Client: The target is a RelE/ParE family toxin from Spirosomataceae, part of a type II toxin-antitoxin system.

Target sequence: MGGRKIIVRQSVADSIAGIAWFIESKGLVKTAEKFSDSVYDFLEKLGQPLREYNVCRDPDRALLGYKCVVFKKKYTIVFIESTDELLICEFIPSKLIYW

Starting nanobody: QVKLEESGGGLVQAGGSLRLSCAASGSIDSLYVVGWFRQAPGKEREFVADISTDDGDTYYADSVKGRFTIYRDNYKNTVYLQMNSLKPEDTAVYYCNALDLPGRAAYWGQGTQVTVSS

A model of the two together, with the target as the first chain:
Amino acid sequence: MGGRKIIVRQSVADSIAGIAWFIESKGLVKTAEKFSDSVYDFLEKLGQPLREYNVCRDPDRALLGYKCVVFKKKYTIVFIESTDELLICEFIPSKLIYW
Amino acid sequence: QVKLEESGGGLVQAGGSLRLSCAASGSIDSLYVVGWFRQAPGKEREFVADISTDDGDTYYADSVKGRFTIYRDNYKNTVYLQMNSLKPEDTAVYYCNALDLPGRAAYWGQGTQVTVSS
């Protein structure tokens, strides 16, 4: 049983880049690179075999079957899970989606 | 709102050491990264070092690598910059900086003067 392919929605890639740019714009160039690399490394690990994920807690996303995981205690990654793929749909501050 | 307060600056002879402190009014864990910048007279502010609050990873400017060490003390809610083998070129006002990443906010202290005499 192999891992699942990670597909990142363009809006998510843009969000990650925007955060990295904010960090870099404050003069923290290496830290900005680390942030971006850390996010993509985390995303790749989500596709590892035998990983199980919880449905999001917010009602609207839960109704649609979205899965949620937390990155670094501050961001939530929202995705759709299928047999062969994880489609990464959102990368947003956790405070915006937990009740 | 986070308030940052620097301390530990002063006058020291070349080759000497100082330790700067940056105390935060709120929890450091609410911030993504805390670091130090410095500004010498007539120059632009430059990066010195930073430390990530989640895993403790550190980065240093090439000019200070091997001489300066940044670290944190969770119990005191404080980030330190240990400065060894100081040179006259290190003379500057040192500023503590912190980023709240979800809030897209940057905080700065008022600065502490470091003067290294030859």

Numbering runs sequentially along each chain, not by an antibody scheme. How does the nanobody sit?

Consultant: All structures and outcomes here are computed, not measured. The binder's CDR3 lies against a hydrophobic helical surface formed by target I19, F22, I23 and F35. Binder V33 and framework residues F37 and F47 gather around target L28. CDR2 faces target T31 and uses aspartates to pair with target K34 and K72, while CDR1 makes a backbone hydrogen bond to target K74.

Client: What does D50G/Y59F do in CDR2?

Consultant: It underperforms the starting design badly in silico, and no reliable pose emerges. Binder D50 ordinarily touches target L28 and hydrogen-bonds to T31, while binder Y59 lies against target K30, T31 and K34. The variant removes both the carboxylate and the tyrosine hydroxyl, and either loss could be responsible. The starting design remains the parent sequence.

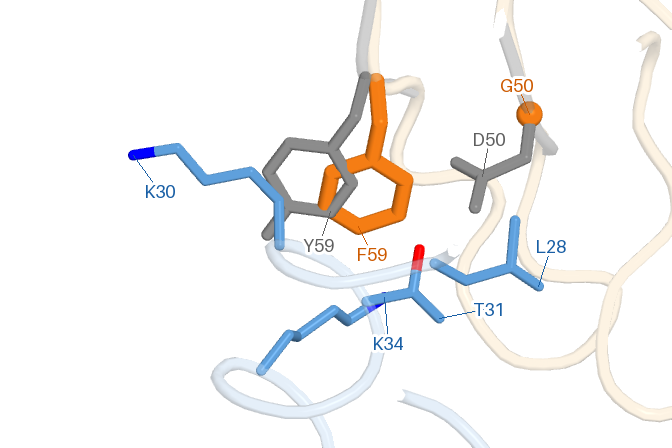
D50G/Y59F is overlaid on the parent's pose near target L28, K30, T31 and K34, with old side chains gray, new ones orange and target residues blue. Each close-up shows one of several predicted models, with close polar atoms joined by dashes; the discussion ignores those that don't recur across predictions.

Client: And L99Q in CDR3?

Consultant: This also underperforms by a wide margin in silico, with no dependable placement on the target. Binder L99 nestles among target F22, I23, K26 and L28. A polar amide is probably ill suited to such greasy surroundings, so leucine stays.

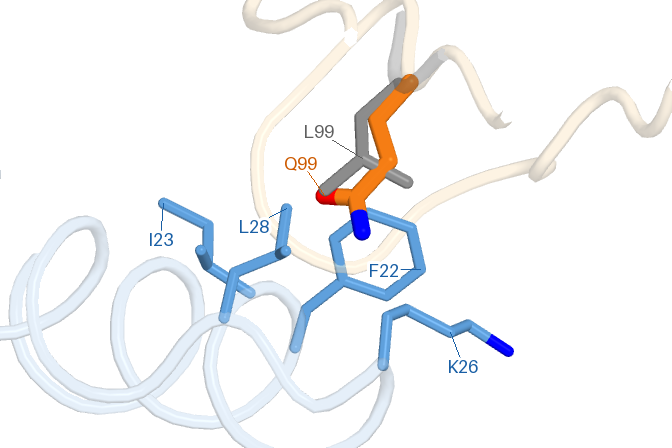
L99Q is overlaid on the parent's pose beside target F22, I23, K26 and L28.

Client: How does S30D/L31F fare in CDR1?

Consultant: It outperforms the parent sequence in silico and takes its place. Both positions only graze target K74, before and after, though neighboring binder Y32 gains contact with target T31. The loop may settle differently, or the added negative charge may suit the lysine-rich surface. Neither substitution can be credited alone.

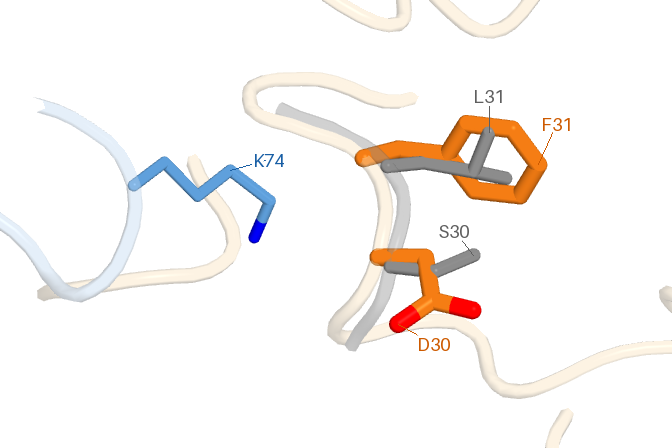
S30D/L31F is shown with target K74.

Client: What about A106S?

Consultant: The variant comes out level in silico. Alanine and serine both rest against target K26, so the added hydroxyl seems tolerated without offering anything. The parent sequence keeps alanine.

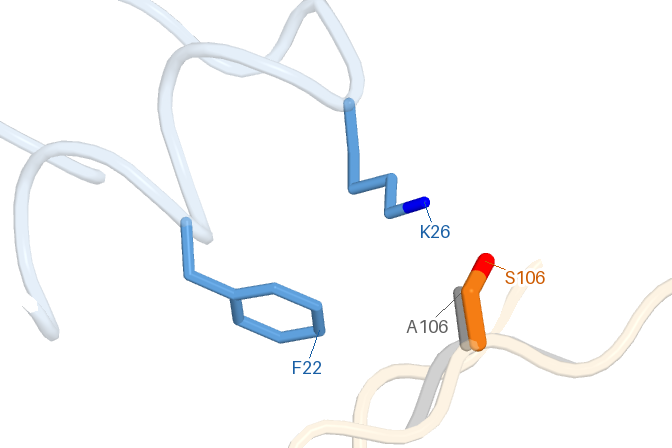
A106S is shown near target F22 and K26.

Client: Does F31Y change anything?

Consultant: In silico, hardly at all. Binder F31 just brushes target K74, and tyrosine has no lasting contact with the target, consistent with a peripheral position. F31 is retained.

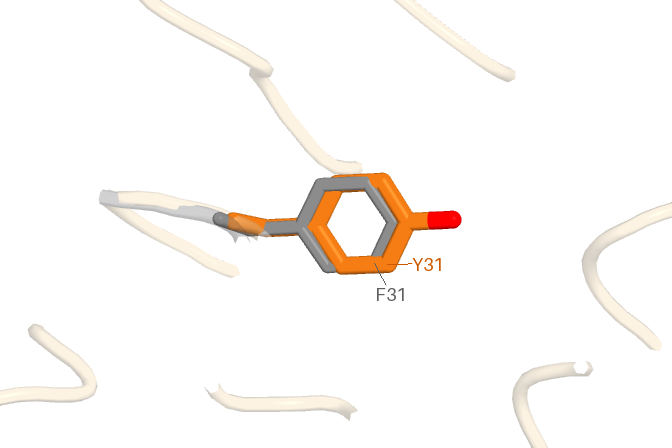
F31Y is shown with no target residue close enough to draw.

Client: What happens with Y59R?

Consultant: It underperforms severely in silico, and the model finds no convincing pose. The binder loses the ring that lies along target K30, T31 and K34 and puts a positive charge beside those lysines. Lost packing and repulsion are both plausible causes, and tyrosine stays.

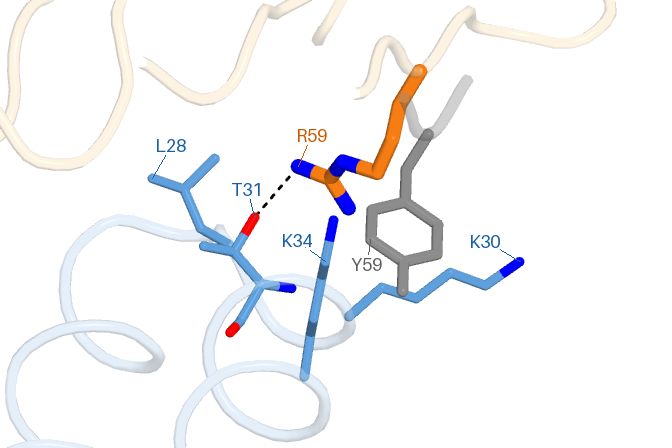
Y59R is shown with target L28, K30, T31 and K34.

Client: And D54E/D57P?

Consultant: That pair roughly matches the parent sequence in silico and is not adopted. Binder D54 has a salt bridge to target K72, whereas glutamate only leans on K72 and K73. Proline gives up binder D57's packing and salt bridge with target K34. These particular charge pairs appear dispensable, perhaps because binder D55 can reach the same lysines.

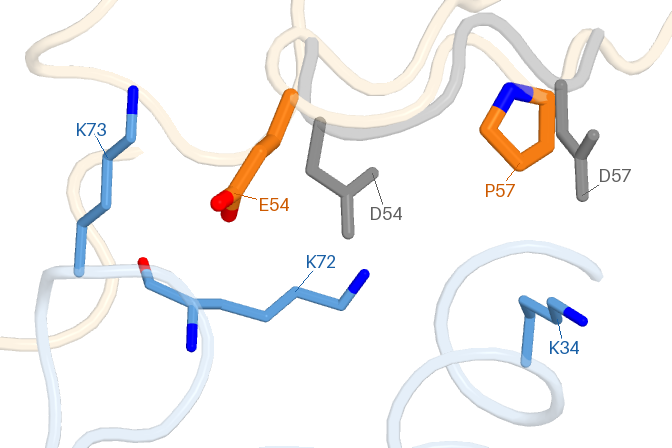
D54E/D57P is shown with target K34, K72 and K73.

Client: What does S52I do?

Consultant: It outperforms in silico and becomes the parent sequence. Serine hydrogen-bonds to target K34, while isoleucine packs against both T31 and K34. A lysine has a long hydrocarbon stem, and covering it along with the threonine may be worth more than an exposed hydrogen bond. Elsewhere, binder D30 gains a backbone hydrogen bond to target K74, and binder D50 loses its packing against target L28.

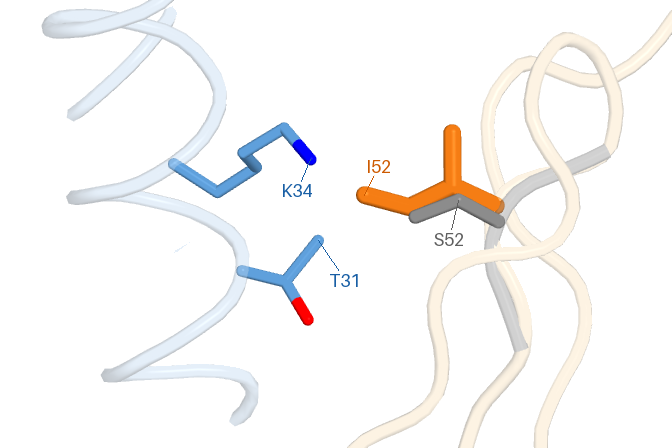
S52I is shown beside target T31 and K34.

Client: How about Y32L/D100I?

Consultant: The variant underperforms in silico and is set aside. Binder Y32 spans target I23, T31 and F35, but leucine reaches only I23. Binder position 100 skims target F22 with either side chain. The backbone hydrogen bond to target K74 passes from binder D29 to L101, which loses target I23, and binder D50 regains target L28. Losing the ring is a likely cause, though D100I may contribute.

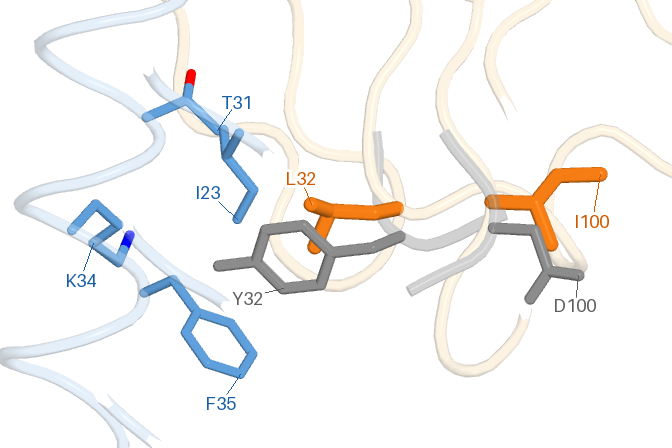
Y32L/D100I is shown with target I23, T31, K34 and F35.

Client: And D30E/Y32M?

Consultant: This one likewise underperforms the parent sequence in silico. Methionine leaves the tyrosine's site for target K72, K74 and Y75, and glutamate lacks binder D30's backbone hydrogen bond to target K74. Binder D50 regains target L28, but V33 slips off it, and binder D55 loses its salt bridge to target K34. Again the ring looks useful, although neither Y32 substitution is made alone. D30 and Y32 stay.

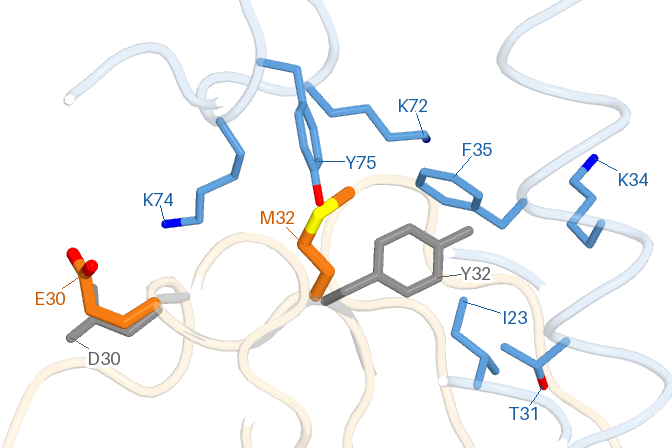
D30E/Y32M is shown with target I23, T31, K34, F35, K72, K74 and Y75.

Client: What comes of L99V?

Consultant: Valine underperforms leucine in silico. It keeps target F22 but no longer reaches I23, K26 or L28. Binder V33 also loses target L28, which D50 picks up, and binder L101 loses target F22. Taken with L99Q, this suggests the site needs both hydrophobicity and reach, so L99 remains.

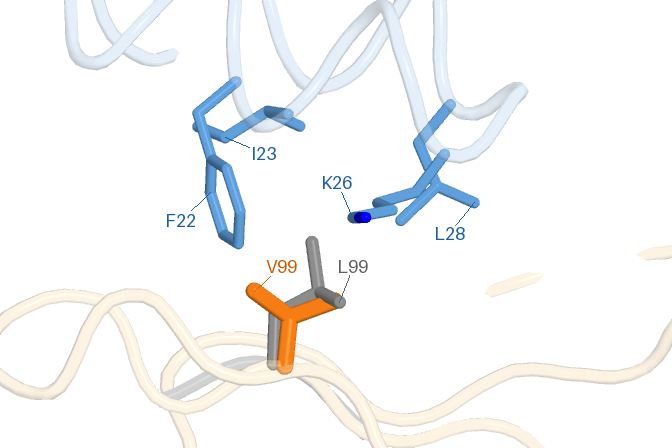
L99V is shown among target F22, I23, K26 and L28.

Client: What about L101E?

Consultant: In silico it underperforms, and the parent sequence stands. Binder L101 packs against target I19, F22, I23, F35 and Y75, with a backbone hydrogen bond to Y75. Glutamate abandons all of that for a salt bridge with target K95. The new charge pair apparently cannot repay leaving the hydrophobic pocket empty.

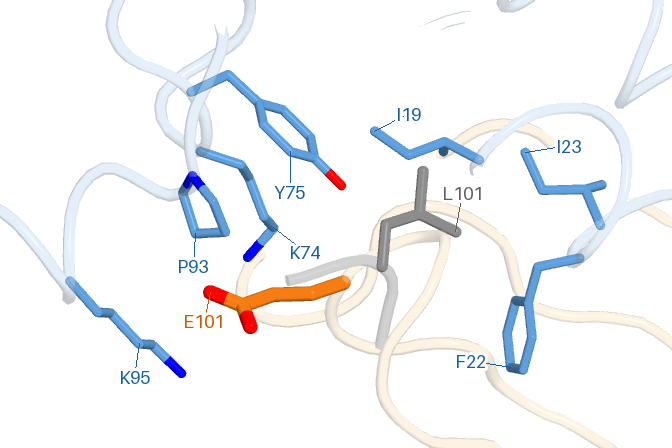
L101E is shown with target I19, F22, I23, K74, Y75, P93 and K95.

Client: And R104M?

Consultant: Methionine outperforms arginine in silico, giving a new parent sequence. Both pack against target I19 and F22, so the contacts alone do not explain the gain. Presumably methionine covers this nonpolar patch without bringing an unpaired positive charge to a lysine-rich target.

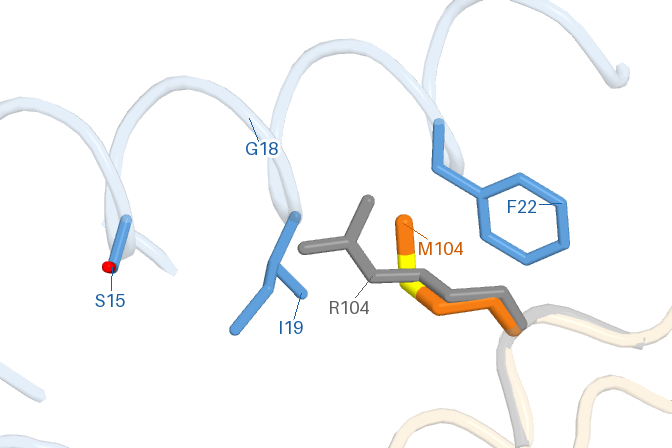
R104M is shown near target S15, G18, I19 and F22.

Client: How does D100N/A106S compare?

Consultant: It is about even in silico and is not carried forward. Asparagine grazes target F22, where binder D100 now has no stable contact, and serine rests on target K26 as alanine does. Binder L101 loses target I23 and moves its backbone hydrogen bond from target Y75 to K74, with no evident net effect.

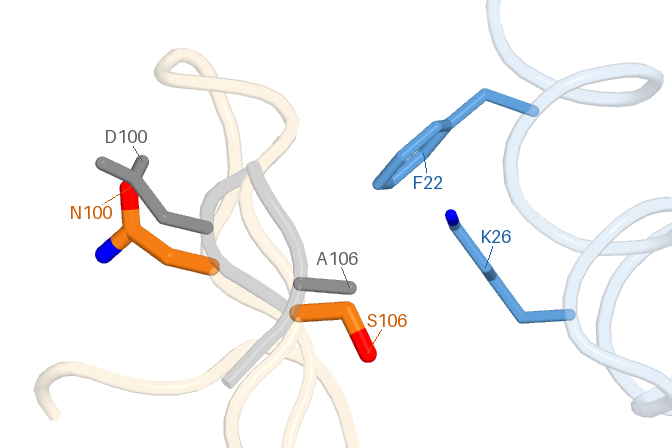
D100N/A106S is shown with target F22 and K26.

Client: And D100N alone?

Consultant: Again the variant ties with the parent sequence in silico. Neither side chain holds a contact with the target, so this charge seems to matter little. D100 stays.

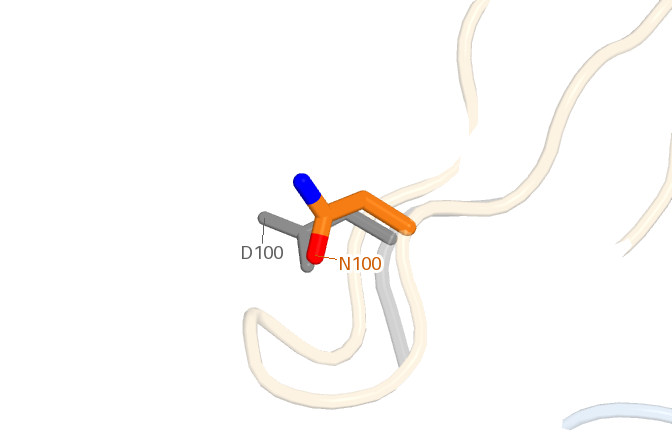
D100N is shown with no target residue near enough to draw.

Client: What does I28L do in the binder's CDR1?

Consultant: It makes no appreciable difference in silico. Neither isoleucine nor leucine engages the target consistently, and the swap preserves size and hydrophobicity. The binder keeps I28.

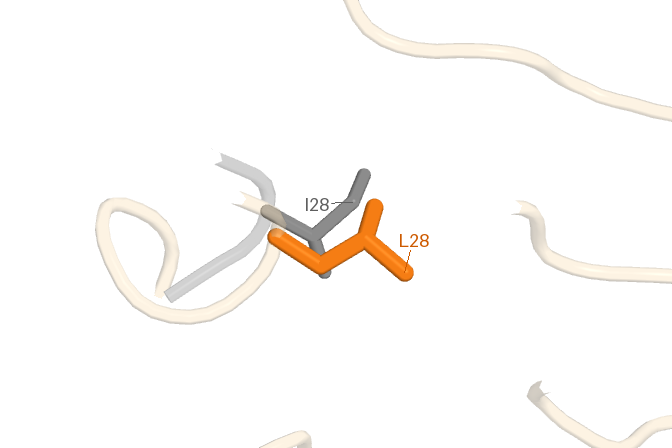
Binder I28L is shown with no target residue within drawing range.

Client: And V33Y?

Consultant: It underperforms sharply in silico and is dropped. Valine fits against target L28 and T31, while tyrosine keeps only L28. Binder F37 also loses target G27, and binder L101 loses target I19. The ring is probably too bulky here and disturbs the packing around it.

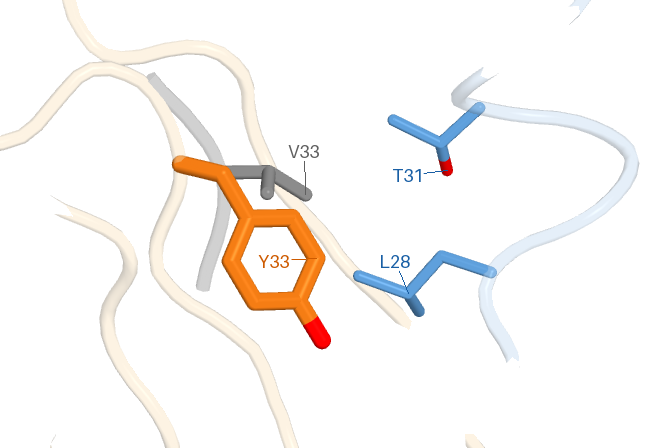
V33Y is shown beside target L28 and T31.

Client: Which design is best overall?

Consultant: The one carrying S30D/L31F/S52I/R104M. It far outperforms the starting design in silico, and its interface is predicted with confidence.

Final nanobody: QVKLEESGGGLVQAGGSLRLSCAASGSIDDFYVVGWFRQAPGKEREFVADIITDDGDTYYADSVKGRFTIYRDNYKNTVYLQMNSLKPEDTAVYYCNALDLPGMAAYWGQGTQVTVSS

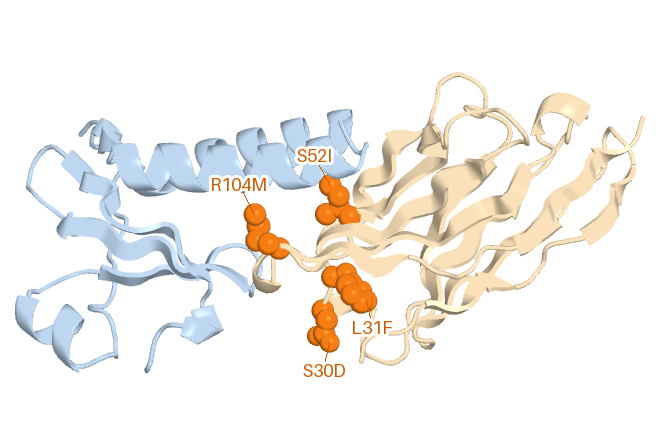
The final complex is shown with the target pale blue, the binder pale orange and the side chains that differ from the start as orange spheres.

Client: So what does this target want from a binder?

Consultant: The predictions favor well-fitted nonpolar coverage of target I19, F22, I23, L28 and F35. On the binder, that means leucine at 99 and 101, methionine over arginine at 104, a compact valine at 33 and probably tyrosine at 32. Against target T31 and K34, they favor isoleucine over serine at binder 52 and retaining Y59. Binder D50, which hydrogen-bonds to target T31, is prudent to keep, though it is never changed alone. Binder D30 and F31 help as a pair.

The models are more forgiving of the substitutions seen at binder 28, 31, 54, 57, 100 and 106, and individual salt bridges appear less important than the packed core. They argue against a polar or shorter side chain at 99, glutamate at 101 even with a lysine to pair with, a bulky ring at 33, and arginine at 59 beside the target's lysines.